The target is a Dabb family protein from Alphaproteobacteria.

Target sequence: MIRHCVFVKFRADVTAAQKQAVYDSLNGLRDTIPGMVDAAFGPNISPEGKSKGYDDGFTMDFENAVARDVYLEDPGHKKAAGEMVSLLQDGGESVLVFDLEI

Starting nanobody sequence: QVQLQESGGGLVQAGGSLRLSCAASGRIFDNTVMGWFRQAPGKEREFVAAVIWGDGKTYNADSVKGRFTISRDNAKNTVSLQMNSLKPEDTAVYYCAAYVIDKRRGKSDLYWGQGTQVTVSS

Folding the sequences together gives this model.
């Protein structure tokens, strides 16, 4: 199983409603992407003071790399990802992606 | 258990075409994802194209969009990849894959073919 972790730096003017709209679009893909088995979205709640500005993000669990790669190429994912990137401080430079096997 | 057999690889000049085929033996369900991945020497495997068996929805990597077309034949349990306008960077071993989700048994499995070499000369 693959845990796909995405952490981002939203601009200061981005509202909670704008964040939620992007998250709802991504979460809706659970109904259409085979092997997308879980997703969680929200703020970084770590108390350690080590977020390095990555104060928001999400995780998605994929059964395997085929499921993850189909997700990455899905038009719904590409649309939602483009909308998210438009809300970030420095576009794609404000995205940290970490995939781990679980 | 599913077994996959690829065919159609070979040597072709740049600008040419090839058609890959993959036959699946075993049980295929509507939610099965079948597709093609490729791996060039010294590189990680990369996604090429896929189809969801039941509804026929297709996915294509940006690097092959407009040049490669995936299709399925439900009666023969086969998936095909039509590769047009081939470039030297398309040179790789192409693998058929089947991601089979058996909801009745609560099991899923990922199956790979043995691969077929595609070589595009300049």
């Amino acid at each position: 199983m693959i845990r796909h972790c995405v952490f981002v730096k939203f601009r200061a003017d981005v509202t909670a409603a704008q964040k939620q709209a992007v998250y709802d679009s991504l979460n809706g893909l659970r109904d259409t992407i085979p092997g997308m088995v879980d997703a969680a979205f929200g703020p970084n709640i770590s108390p350690e003071g080590k977020s390095k500005g990555y104060d928001d993000g999400f995780t998605m669990d994929f059964e395997n790399a085929v499921a993850r790669d189909v997700y990455l190429e899905d038009p719904g994912h590409k649309k939602a990802a483009g909308e998210m990137v438009s809300l970030l401080q420095d576009g794609g430079e404000s995205v940290l992606v970490f995939d781990l096997e679980i | 258990q599913v077994q996959l057999q690829e065919s159609g690889g070979g040597l072709v000049q740049a600008g040419g075409s090839l058609r890959l085929s993959c036959a699946a033996s075993g049980r295929i369900f509507d939610n099965t994802v079948m597709g093609w991945f490729r791996q060039a020497p010294g590189k990680e495997r990369e996604f090429v194209a896929a189809v969801i068996w039941g509804d026929g929805k297709t996915y294509n990597a940006d690097s092959v969009k407009g040049r490669f077309t995936i299709s399925r034949d439900n009666a023969k349990n086969t998936v095909s990849l039509q590769m047009n306008s081939l470039k030297p960077e398309d040179t790789a071993v192409y693998y058929c894959a089947a991601y089979v989700i058996d909801k009745r048994r609560g099991k899923s499995d990922l199956y790979w073919g043995q691969g077929t070499q595609v070589t595009v000369s300049s």

All structures and binding outcomes here were predicted by computation, not measured in an assay.

The first variant changed the binder's serine 108 to leucine, in the CDR3 loop. Should this mutation be adopted, the prediction ran, the target would be held far more weakly. Ser108 had donated a hydrogen bond to the target's Glu63, which leucine cannot do, and the variant had no reliable bound pose. The starting design remained the parent, the best design so far and the basis for the next variant.

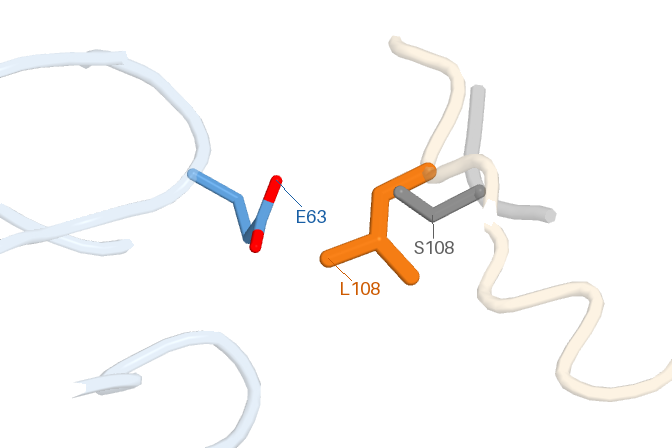
Serine 108 to leucine beside the target's Glu63, with the old side chain in gray, the new one in orange and the target residue in blue. The close-ups each come from a single predicted structure, whose polar contacts are dashed; the discussion ignores those that don't recur across predictions.

With tyrosine 99 to isoleucine, also in CDR3, the binder was expected to bind far less tightly. Tyr99 had rested against the target's Pro34, Gly35, Glu63 and Asn64, and hydrogen-bonded to Glu63. No convincing complex emerged with isoleucine, perhaps because a short, branched side chain could not cover these loops as a flat ring did.

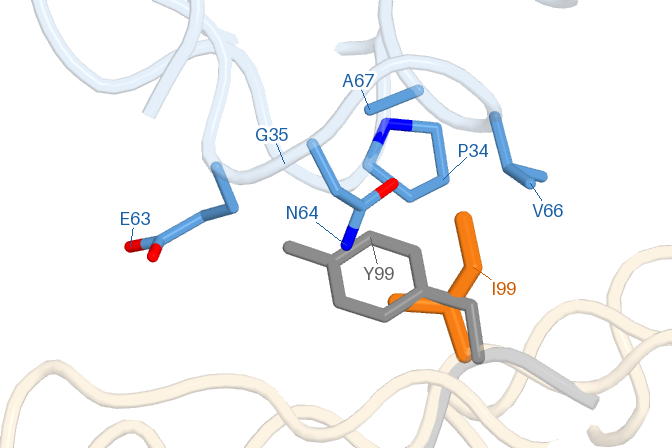
Tyrosine 99 to isoleucine among the target's Pro34, Gly35, Glu63 and Asn64.

Next came serine 108 to threonine, and the result was a looser predicted binder than the parent. Threonine retains a hydroxyl that might reach the target's Glu63, but the pose was too uncertain to tell. The loss was smaller than with leucine, suggesting that both the hydroxyl and the small size of serine mattered.

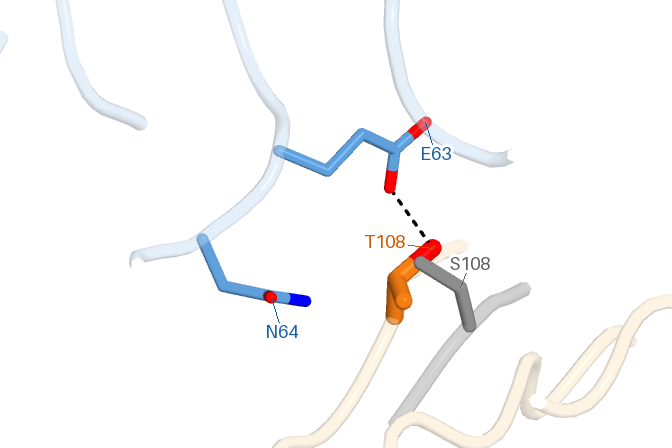
Serine 108 to threonine near the target's Glu63 and Asn64.

With isoleucine 52 to asparagine in CDR2 and tyrosine 99 to asparagine, the binder's modelled grip was much worse. Both original side chains had leaned on the target's Pro34, and the variant could not be placed with confidence. Small polar amides probably suited the nonpolar proline ring poorly, though each mutation's share was unknown.

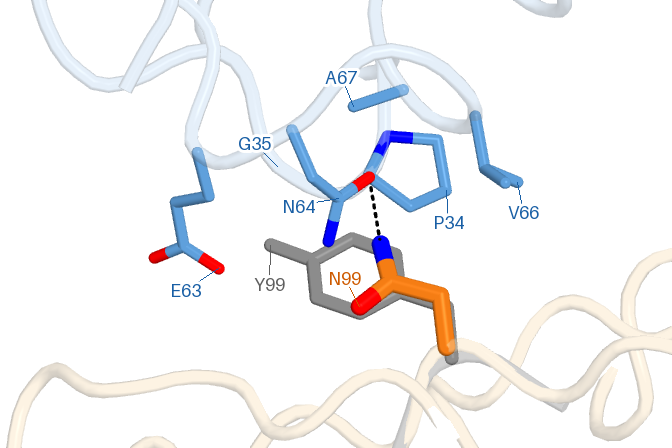
Tyrosine 99 to asparagine, with the target's Pro34, Gly35, Glu63 and Asn64.

For predicted binding, tyrosine 99 to lysine was strongly detrimental. Lysine could in principle pair with the target's Glu63, yet no dependable binding arrangement appeared. A flexible, charged chain was apparently no substitute for the ring's broad packing surface.

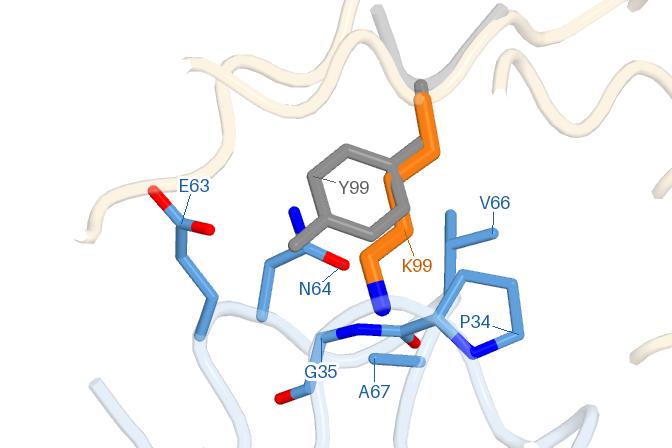
Tyrosine 99 to lysine, overlaid on the parent's pose near the target's Pro34, Glu63 and Asn64.

Should tyrosine 59 to glycine and tyrosine 99 to lysine be adopted together, the target was predicted to be held far more weakly. The binder's Tyr59, in CDR2, had lain against the target's Val70, Glu73 and Asp74, and glycine has no side chain to offer them. The pose was unresolved, but since Lys99 alone had already caused a large loss, the cost of glycine could not be judged.

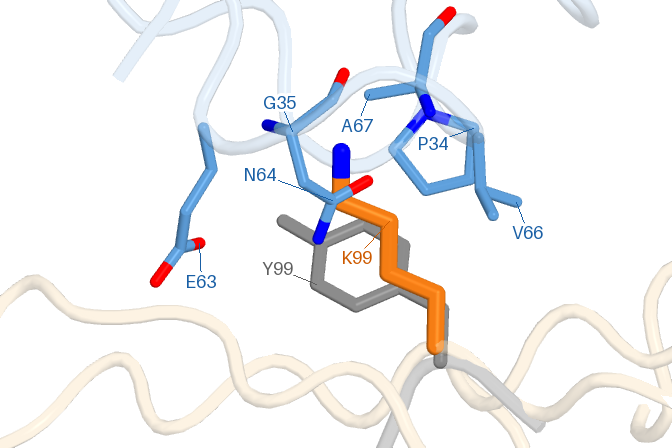
Tyrosine 99 to lysine in the double variant, overlaid on the parent's pose by the target's Gly35, Glu63 and Asn64.

With tyrosine 99 to aspartate, the binder was expected to bind less tightly, and the starting design stayed the parent. The mutation removed the ring and may have put a negative charge near the target's Glu63. Without a trustworthy pose, the contacts could not explain why this cost less than isoleucine or lysine.

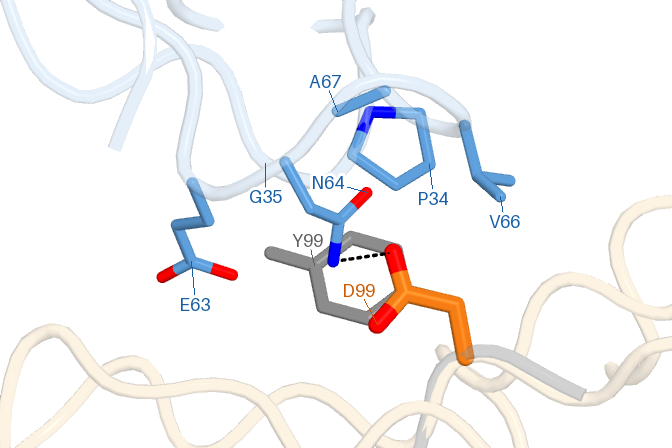
Tyrosine 99 to aspartate beside the target's Pro34, Gly35, Glu63 and Asn64.

The next variant combined valine 33 to isoleucine, in CDR1, with tyrosine 99 to phenylalanine, and it was a tighter predicted binder than the parent. Val33 had touched only the target's Pro34, whereas the longer Ile33 also reached Val66 and Val70 on a target helix. Phe99 gave up Pro34 and the hydrogen bond to Glu63, still packed against Gly35, Glu63 and Asn64, and added Ala67. Elsewhere, the binder's Tyr59 gained a hydrogen bond to the target's Asp74. Better nonpolar packing against the helix was a plausible reason for the gain, and both mutations passed into the new parent.

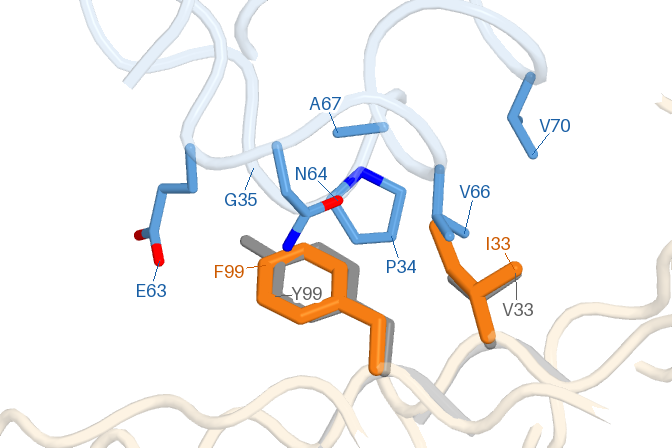
Valine 33 to isoleucine and tyrosine 99 to phenylalanine, with the target's Pro34, Glu63, Val66, Ala67 and Val70.

With phenylalanine 99 back to tyrosine, the binder's computed grip was worse. Tyr99 kept the same target neighbors and added Val66, but did not recover its hydrogen bond to Glu63. This reversal isolated a preference for phenylalanine alongside the binder's Ile33, possibly because burying a hydroxyl without a partner is costly.

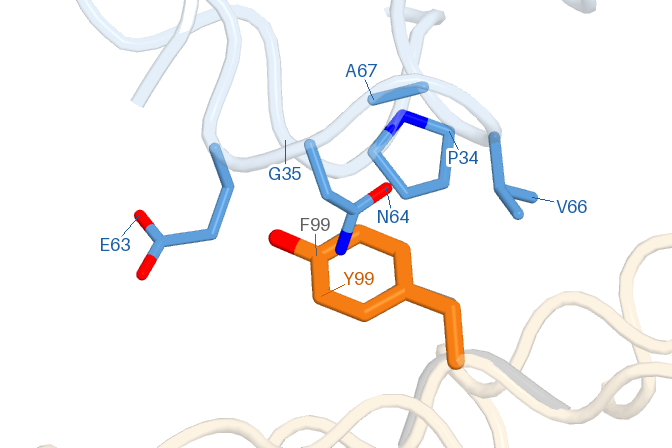
Phenylalanine 99 to tyrosine near the target's Glu63, Asn64, Val66 and Ala67.

For predicted binding, phenylalanine 99 to histidine together with isoleucine 101 to leucine was highly detrimental. In the parent's CDR3, Phe99 had covered the target's Gly35, Glu63, Asn64 and Ala67, while Ile101 sat against Pro34. The variant found no well-defined position. The smaller, more polar ring, the altered branching at 101, or both could have been responsible.

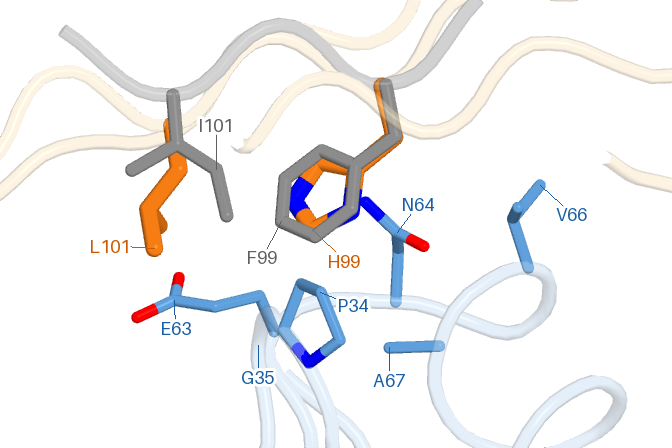
Phenylalanine 99 to histidine and isoleucine 101 to leucine, with the target's Pro34, Gly35, Glu63 and Asn64.

Should tyrosine 59 to phenylalanine and phenylalanine 99 to tyrosine be adopted, the target was expected to be held more weakly. Phe59 still met the target's Val70, Glu73 and Asp74 but lost the hydrogen bond to Asp74. Tyr99 kept the contacts of Phe99, and the binder's Phe47 newly touched the target's Val70. The missing bond may have mattered, although Tyr99 had been unfavorable by itself.

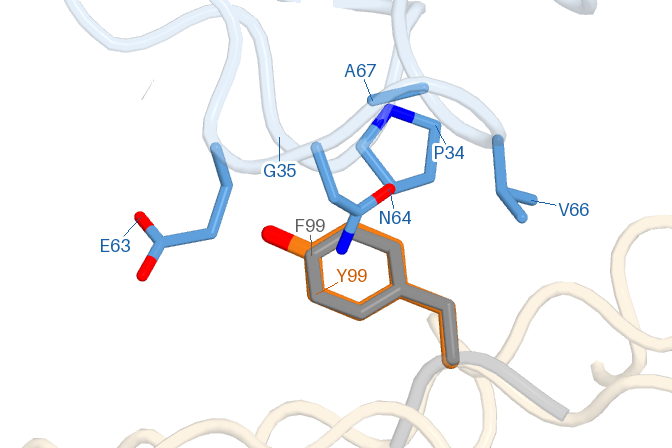
Phenylalanine 99 to tyrosine in the double variant, beside the target's Gly35, Glu63, Asn64 and Ala67.

With lysine 57 to arginine and tyrosine 59 to glutamine, both in CDR2, the binder was expected to bind more tightly. Arg57 preserved the salt bridge to the target's Asp74 and added a hydrogen bond to the backbone of Thr32, in keeping with arginine's broad, donor-rich tip. Gln59 retained the packing on Val70, Glu73 and Asp74 and the hydrogen bond to Asp74, so a ring seemed unnecessary there. The binder's Phe37 also gained contact with the target's Asp69, while its Ile33 lost the target's Val66. Neither mutation could be credited alone, and the pair was carried forward.

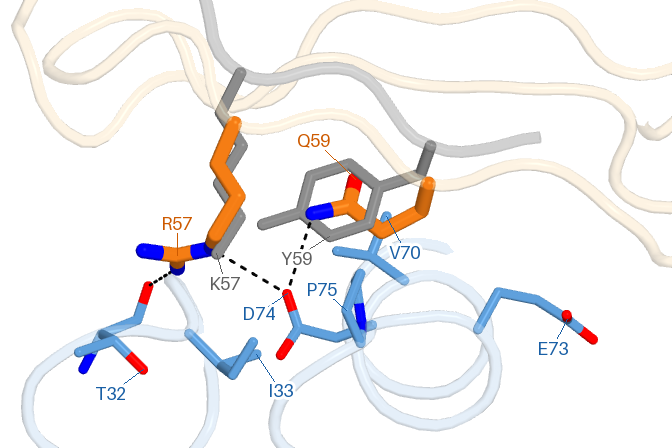
Lysine 57 to arginine and tyrosine 59 to glutamine, with the target's Thr32, Val70, Glu73 and Asp74.

Asparagine 31 to tyrosine in CDR1 was then evaluated with leucine 110 to glutamine in CDR3, giving a far looser predicted binder than the parent. Asn31 had only grazed the target's Pro34, while Leu110 had nestled against Asn64 and Val66. No credible pose remained. Glutamine may have been too polar for that valine, or tyrosine too bulky near the proline.

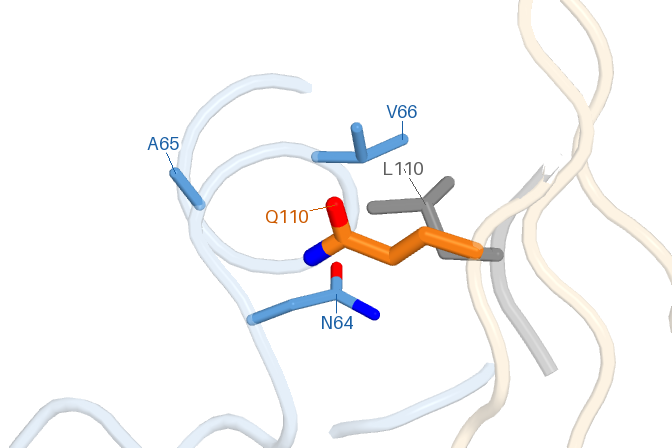
Leucine 110 to glutamine, overlaid on the parent's pose by the target's Asn64, Ala65 and Val66.

With aspartate 55 to serine, in CDR2, the binder's modelled grip was better. Neither residue made lasting contact with the target. Elsewhere, the binder's Asn60 gained a backbone hydrogen bond with the target's Lys78, and its Arg57 lost the bond to the target's Thr32. These shifts did not clearly explain the gain, though shedding a negative charge may have helped against an acidic site. This variant became the parent.

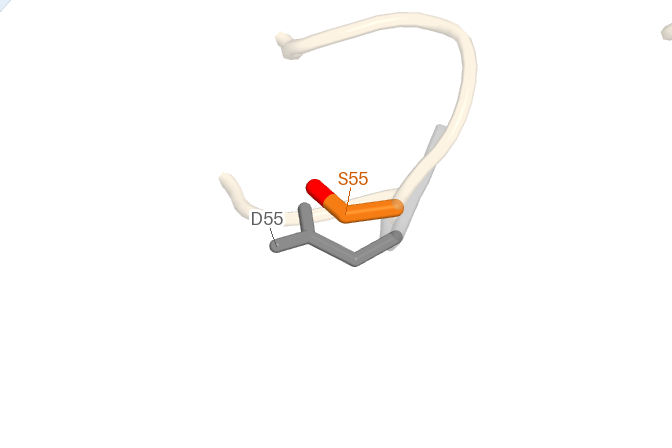
Aspartate 55 to serine, with no target residue close enough to be drawn.

For predicted binding, leucine 110 to methionine was detrimental. Met110 stayed on the target's Val66 but lost Asn64, and the binder's Phe99 no longer reached the target's Ala67. Being nonpolar was apparently not enough, and leucine's branched shape probably fitted better.

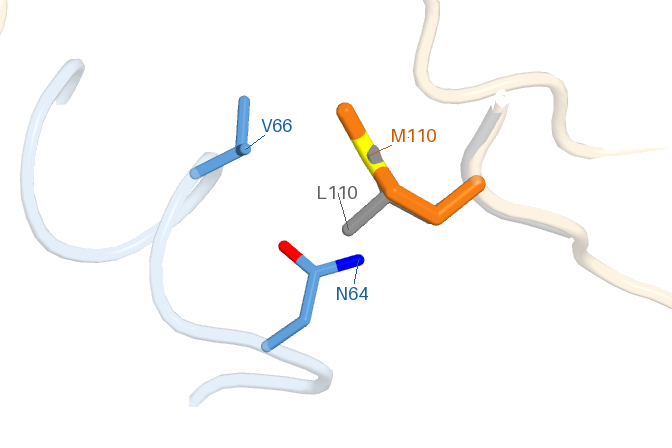
Leucine 110 to methionine beside the target's Asn64 and Val66.

Should isoleucine 33 to arginine and phenylalanine 99 to histidine be adopted, the target was predicted to be held far more weakly. Ile33 had packed against the target's Pro34 and Val70, an unlikely home for a long, charged side chain, and histidine made the ring by the target's Gly35 and Ala67 more polar. The variant had no reliable placement. Histidine was never tried alone, so the blame could not be divided.

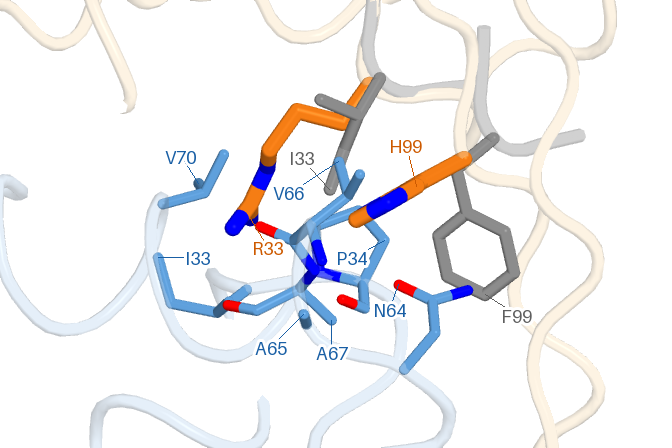
Isoleucine 33 to arginine and phenylalanine 99 to histidine, overlaid on the parent's pose near the target's Pro34, Asn64, Ala67 and Val70.

The best design overall carried Ile33, Ser55, Arg57, Gln59 and Phe99. It was predicted to bind far better than the starting nanobody, with a confidently modelled interface.

Final sequence: QVQLQESGGGLVQAGGSLRLSCAASGRIFDNTIMGWFRQAPGKEREFVAAVIWGSGRTQNADSVKGRFTISRDNAKNTVSLQMNSLKPEDTAVYYCAAFVIDKRRGKSDLYWGQGTQVTVSS

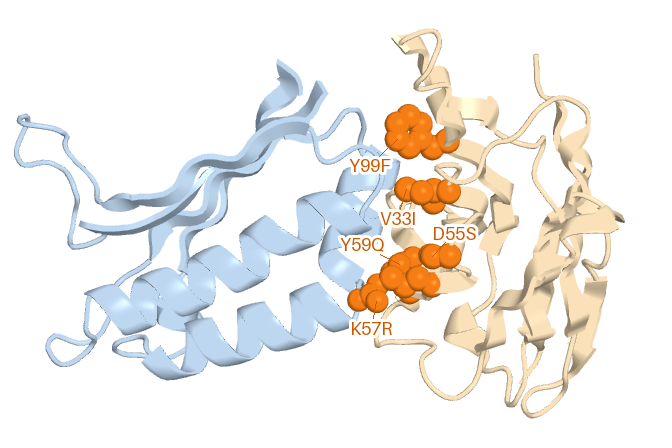
The whole final complex, with the target in pale blue, the binder in pale orange and the side chains that differ from the start as orange spheres.

Against this target, the predictions favored nonpolar cover for Pro34 and the helix face bearing Val66, Ala67 and Val70. The binder's Ile33, Ile52 and Ile101 gathered around the proline, while its Leu110 and framework residues Phe37, Phe47 and Trp112 lined the helix. Binder position 99 did best with phenylalanine, followed by tyrosine, and position 108 with a small serine bonded to the target's Glu63.

Around that core, they favored polar partners: the binder's Arg57 and Gln59 for the target's Asp74, its Asn60 and Asp62 for the target's Lys78, and serine rather than aspartate at binder position 55. They argued against aliphatic or charged replacements at 99, extra bulk at 108 and methionine at 110. Polar replacements at 33, 52 and 110, and asparagine or histidine at 99, also looked worth avoiding, though these were seen only in paired mutations.